# Side-chain swaps in a nanobody against a DUF2752 domain

The target was a DUF2752 domain-containing protein from Chloroflexota.

Target sequence: MKTFLKPSLAKSVVTILLFVFSSWLWRMYVTSTISDTFPHGFPLQYYLGWGPCPPGRVCSEFNGWYLAFDLIFWYFVSAFIVTKFWKNKN

Starting nanobody (both chains numbered sequentially): QVQLQESGGGLVQPGGSLRLSCAASGLGFGMNRMSWYRQAPGKERELVATTGSSGEYTQYADSVKGRFTISRDNAKNTVSLQMNSLKPEDTAVYYCNLKHYGFGYYENYWGQGTQVTVSS

Predicted complex (target, then binder):
Amino acid sequence: MKTFLKPSLAKSVVTILLFVFSSWLWRMYVTSTISDTFPHGFPLQYYLGWGPCPPGRVCSEFNGWYLAFDLIFWYFVSAFIVTKFWKNKN
Amino acid sequence: QVQLQESGGGLVQPGGSLRLSCAASGLGFGMNRMSWYRQAPGKERELVATTGSSGEYTQYADSVKGRFTISRDNAKNTVSLQMNSLKPEDTAVYYCNLKHYGFGYYENYWGQGTQVTVSS
């Protein structure tokens, strides 16, 4: 448990890469099926943008709990990848 | 399973008021948007008003601004449309819509519709 969850640069980097890439893939999928909706985040969308947006209006929503969930989710995935596969390549 | 239950339609005189309600059941985690659409005979379905998960974001069609108010009660998962100063051109079937962005998926749900008739 401690080694699995121990912070490291590798886990942090993999977490960010997985988060950004999964969010990008999901956004591409959603925008291909629902025009004018721009989600950010995966597996939970922590931000939804609504277009077109007239000037002076707020056309987005943010939920910080969903952002926190996504980062924790990908950190556990990254910890699995780093501790299982990174050691095996040395 | 998400289900939408609409209520509150009817017949009203010009200048009158109605309040539509739509209750959502079975809604899971995730962001969502609840909206009202309307469709008059021989016309395309049009967006009337929309609100986001928090209820802070609202948007209205130009034809209803200042007369209609969308509101949301997240404790009851209910969206309401207060329709004031009704005109004959507001006559239509009004549909509740829910767009739900869940864990790794999204879905679009429609109510059955409720008739609003504005006539002398």

All structures and binding outcomes here were computed, with no affinity measurements behind them.

## 1. N32R/G104W

N32R/G104W appeared detrimental to predicted binding. Binder N32, in CDR1, had only grazed target E61, while G104, in CDR3, had formed a backbone hydrogen bond with target P43. The mutant could not be placed reliably, and either larger side chain may have crowded the interface.

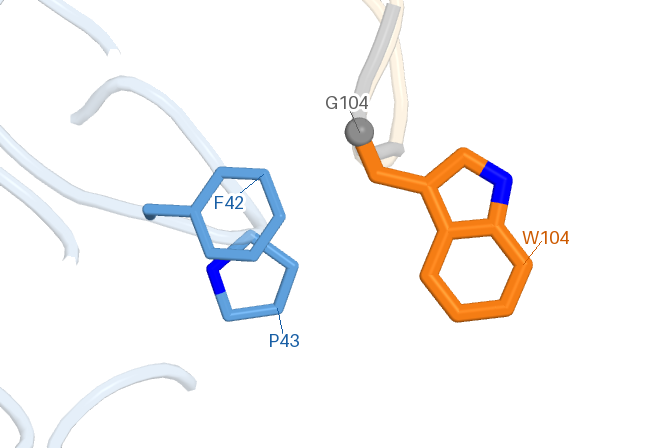
G104W near target F42 and P43, with the old side chain gray, the new one orange and target residues blue. Throughout, dashed lines are the polar contacts of just the one model drawn; the text follows the consensus of the predictions, so the two can differ.

## 2. Y57L/G102F

Following Y57L/G102F, the binder was predicted to bind much less tightly, and no dependable complex emerged. Y57, in CDR2, had rested against target W50, V58 and C59, and G102, in CDR3, had skimmed target residues 43–45. Leucine may have covered less surface than the ring, or phenylalanine may have lacked room.

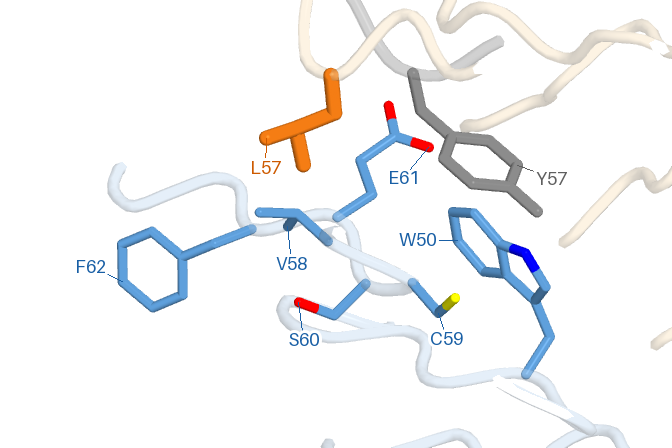
Y57L near target W50, V58 and C59.

## 3. G104N/Y106F

The G104N/Y106F mutant was, by prediction, about as good a binder as the current lead, still the starting design. N104 preserved the backbone bond to target P43 and added contact with F42. Nearby in CDR3, F106 kept tyrosine's contact with target I34 but lost W26. Gain and loss may have canceled, and neither swap was kept.

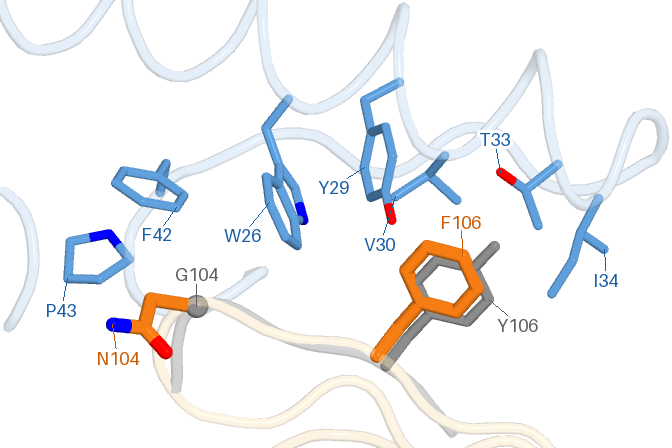
G104N/Y106F near target W26, I34, F42 and P43.

## 4. G30D/Y105T/Y106S

G30D/Y105T/Y106S probably impaired binding severely, and the model found no convincing arrangement. The backbone of G30, in CDR1, had hydrogen-bonded to target Y66. Binder Y105 had brushed target W26 and Q45, and Y106 had lain against W26 and I34. Small polar residues plausibly covered this hydrophobic patch poorly, although replacing the glycine could also have been responsible.

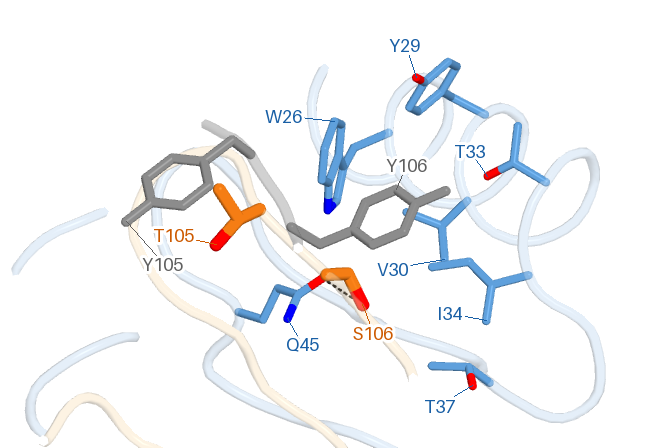
Y105T/Y106S near target W26, I34 and Q45.

## 5. G30K/N32K/Y57F

Following G30K/N32K/Y57F, the modelled complex showed greatly impaired binding and an uncertain geometry. Y57F removed only a hydroxyl from the ring beside target W50. The lysines were more drastic, adding length and charge where CDR1 had approached target Y66 and E61. They seemed the likelier cause, but were not tested separately.

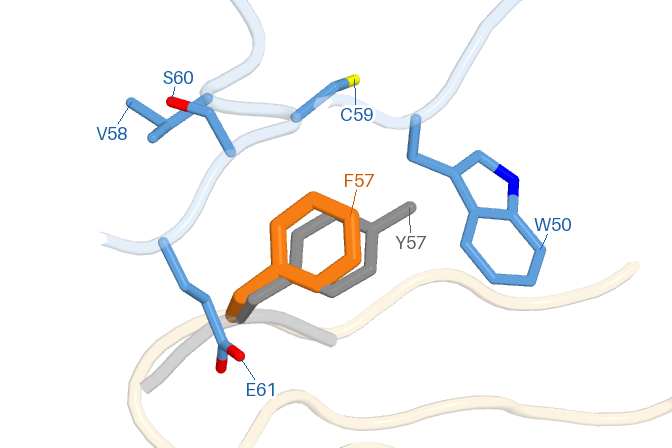
Y57F near target W50, V58 and C59, with the mutant laid onto the earlier design's pose.

## 6. G30T/F103M

G30T/F103M on the binder sent predicted binding far below the current lead, leaving no trustworthy placement. F103, in CDR3, had nestled against target P43, L44 and F69, a hydrophobic cluster that may favor a rigid ring over flexible methionine. Alternatively, position 30 may need glycine's backbone freedom to bond with target Y66, consistent with the aspartate and lysine mutants.

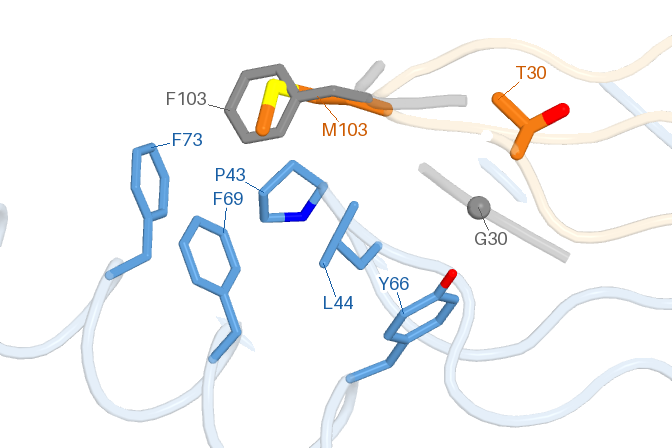
G30T/F103M near target P43, L44, Y66 and F69.

## 7. G52Y/T58Q

G52Y/T58Q appeared beneficial to predicted binding, and this mutant became the current lead. In CDR2, G52 had scarcely reached target E61, whereas Y52 lay against L48, W50 and E61. Q58 made a backbone hydrogen bond to target R57, where threonine had had no lasting contact. Binder R33 also exchanged packing on target W50 for a hydrogen bond to T37. The new ring plausibly filled vacant hydrophobic space, though neither swap was isolated.

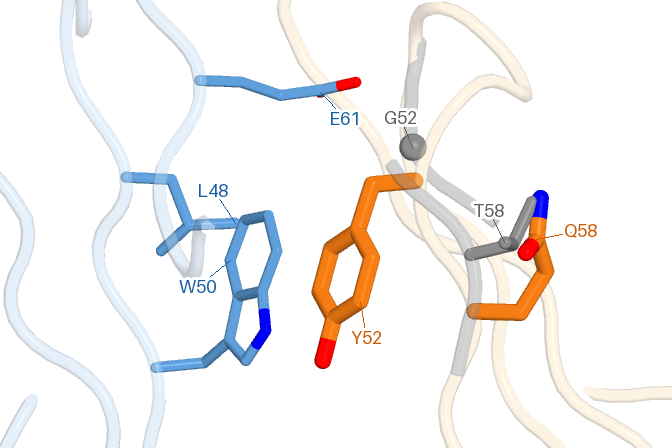
G52Y/T58Q, with target L48, W50 and E61.

## 8. M31F/E56S/K99N

Following M31F/E56S/K99N, the binder was expected to bind about as tightly as the current lead, which was retained. In CDR1, F31 kept methionine's contacts with target residues 45–48, E61 and Y66, and added F62 and N63. Position 56, in CDR2, had no steady partner before or after, and N99, in CDR3, lost lysine's contact with target I34. Binder R33 traded its bond to target T37 for a salt bridge with D36, so gains and losses may have balanced.

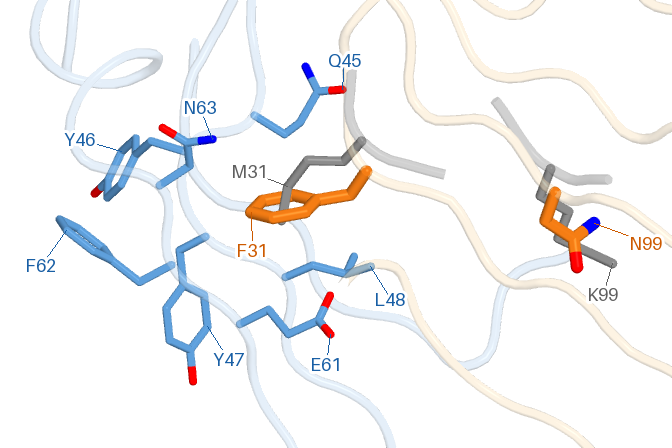
M31F/K99N, with target Q45–L48 and E61–N63.

## 9. M31F/G104L

The M31F/G104L mutant was a worse predicted binder than the current lead. F31 again extended to target F62 and N63, while L104 kept the backbone bond to P43 and packed against F42 and P43. Elsewhere, binder F29 lost target L44 and Y52 lost L48. Those shifts may have outweighed the local gains.

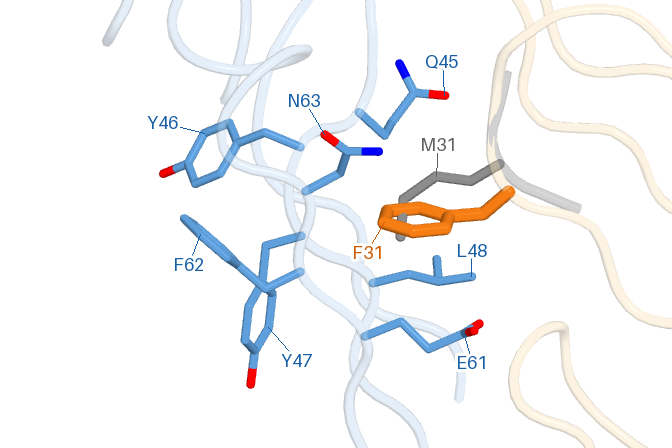
M31F near target Q45–L48 and E61–N63.

## 10. Y52I/S54V/K99M

Y52I/S54V/K99M probably impaired binding in the model. I52 reached target W50 but lost L48 and E61. In CDR2, V54 merely touched target E61, to which serine had made both backbone and side-chain hydrogen bonds. M99 retained contact with target I34. The smaller footprint and the loss of a hydroxyl beside a carboxylate were both plausible costs.

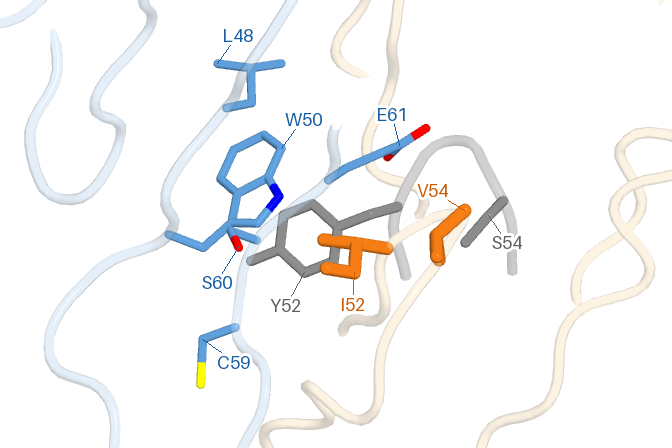
Y52I/S54V near target L48, W50 and E61.

## 11. Q58I/G104L

Following Q58I/G104L, the complex showed impaired predicted binding. L104 again added packing against target F42 and P43, but I58 lost the backbone bond to target R57 and hardly met that residue. Because isoleucine has the same backbone groups as glutamine, its branched side chain may have acted by shifting the loop.

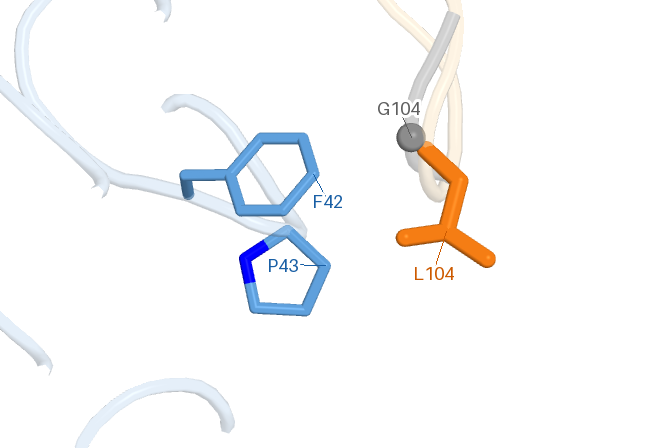
G104L near target F42 and P43.

## 12. G104E/Y105R

G104E/Y105R on the binder put computed binding well below the current lead, with no reliable docking. G104 had bonded to target P43, and Y105 had lightly touched W26. Charged side chains were plausibly costly to bury against this nonpolar surface.

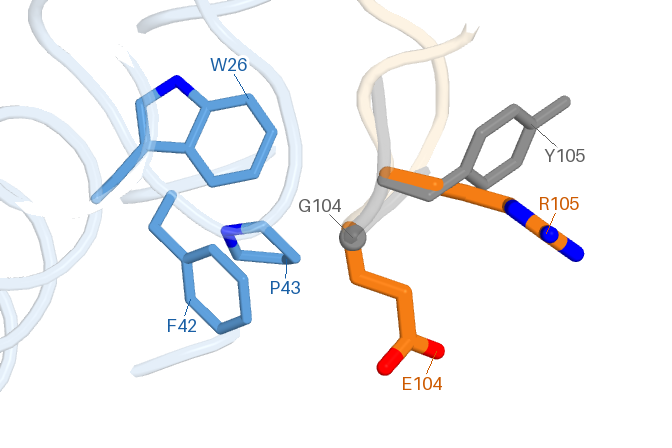
G104E/Y105R near target W26, F42 and P43.

## 13. M31F/K99N/G104L

M31F/K99N/G104L appeared beneficial to predicted binding, and all three swaps entered the current lead. F31 gained target F62 and N63 while losing Y66, L104 packed against F42 and P43 with its backbone bond intact, and N99 touched I34 as lysine had. Binder R33 formed the salt bridge with target D36.

This mutant differed from mutant 9 only by K99N, so that swap made the difference in this background, although mutant 8 had carried it without net gain. The contacts did not clearly explain why. A shorter, neutral residue may have accommodated the other two swaps better.

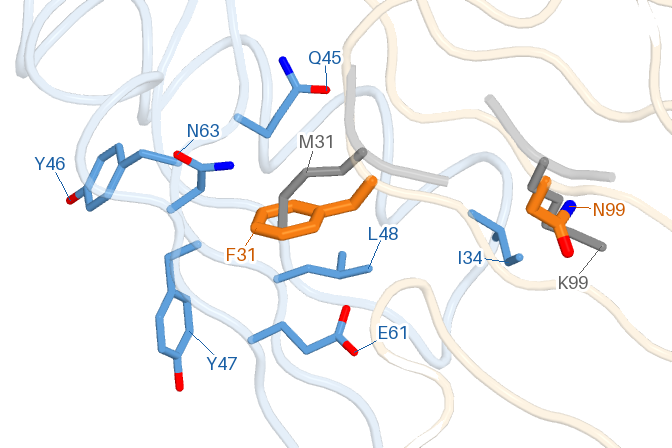
M31F/K99N near target I34, Q45–L48, E61 and N63.

## 14. S53I/Y57R/G102N

Following S53I/Y57R/G102N, the binder was predicted to bind far less tightly and could not be positioned with confidence. S53, in CDR2, had made two hydrogen bonds to target E61, and isoleucine lacked its hydroxyl. Binder Y57 had packed against target W50, R57 and C59, so arginine there risked charge repulsion. G102N added bulk beside target residues 43–45. Any of these could have contributed.

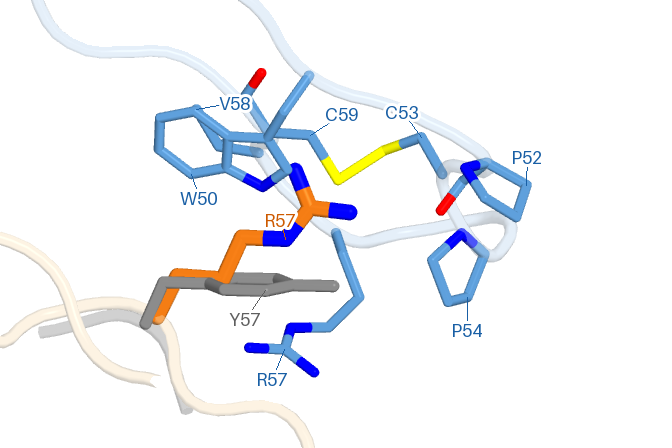
Y57R near target W50, R57 and C59, with the mutant laid onto the earlier design's pose.

## 15. Y105F/Y106F

The Y105F/Y106F mutant was about as good a predicted binder as the current lead and was not carried forward. F105 still only skirted target W26 and Q45, and F106 kept tyrosine's contacts with V30, T33 and I34. Both hydroxyls therefore seemed dispensable.

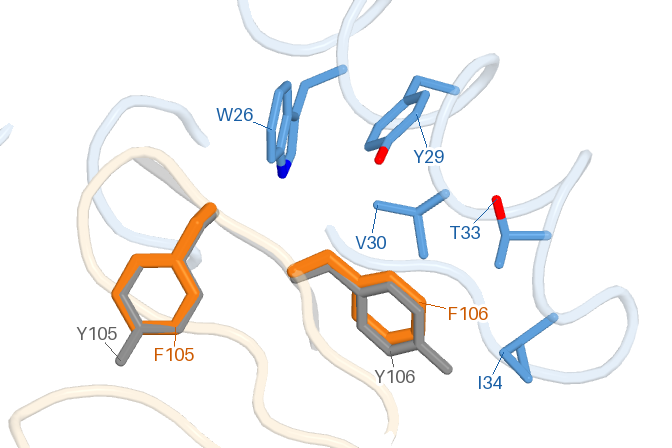
Y105F/Y106F near target W26, V30, T33 and I34.

## 16. R33T/Y52H/Y57R

R33T/Y52H/Y57R probably impaired binding heavily, according to the model. T33, in CDR1, gave up the salt bridge with target D36, and H52 retained target W50 but lost L48. The new arginine at binder position 57 lost target C59 and sat near the like charge of target R57. Hydrogen bonds to target E61 and T37 also disappeared elsewhere. Poorer packing and electrostatics likely acted together.

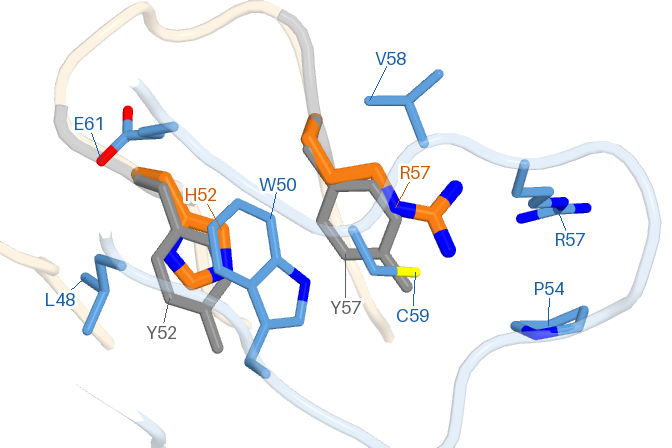
Y52H/Y57R near target L48, W50, R57 and C59.

## 17. F31H/Y57D

Following F31H/Y57D, the computed complex showed impaired binding. H31 hydrogen-bonded to target E61 and the Q45 backbone but lost Y46, Y47, F62 and N63. D57 formed a hydrogen bond to target W50 and a salt bridge with R57, but lost C59. The new polar bonds apparently did not repay the lost packing.

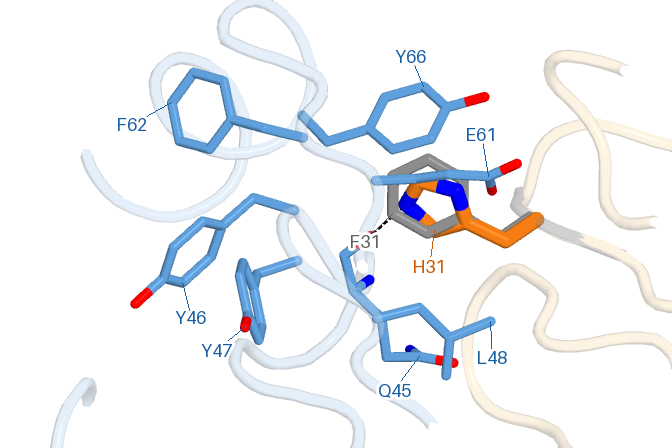
F31H near target Q45–L48, E61 and F62.

## The final design and the target's preferences

Mutant 13, carrying M31F/G52Y/T58Q/K99N/G104L, was the best overall. It was predicted to bind far better than the starting design, with moderate confidence in its interface.

Final sequence: QVQLQESGGGLVQPGGSLRLSCAASGLGFGFNRMSWYRQAPGKERELVATTYSSGEYQQYADSVKGRFTISRDNAKNTVSLQMNSLKPEDTAVYYCNLNHYGFLYYENYWGQGTQVTVSS

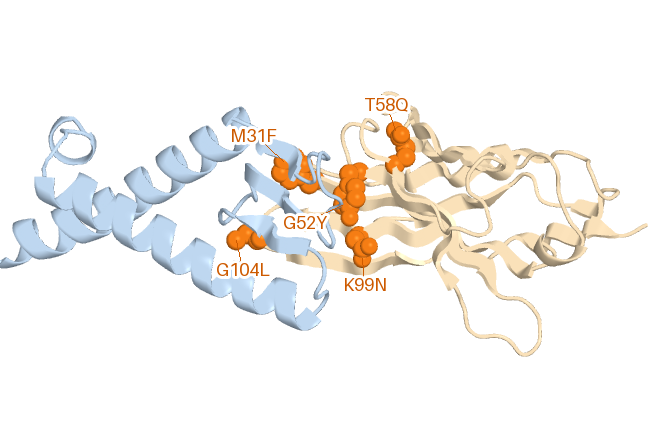
The final complex, with the target pale blue, the binder pale orange and side chains that differ from the start as orange spheres.

Because swaps came in groups, most preferences were inferred. The predictions favored broad hydrophobic coverage: binder F31 against target residues 45–48 and 61–63, Y52 and Y57 around target W50, Y101 against V30, T37 and L48, F103 against P43, L44 and F69, and either tyrosine or phenylalanine at 106 against I34. Leucine at 104, beside target F42, was favored only together with F31 and N99.

The favored polar contacts joined binder S53 and S54 to target E61, R33 to D36, and the backbones of residues 30 and 104 to Y66 and P43. The predictions argued against replacing glycine at 30 or 102, trading interface rings for smaller or more polar residues, charging positions 104 and 105, and placing a positive charge opposite target R57.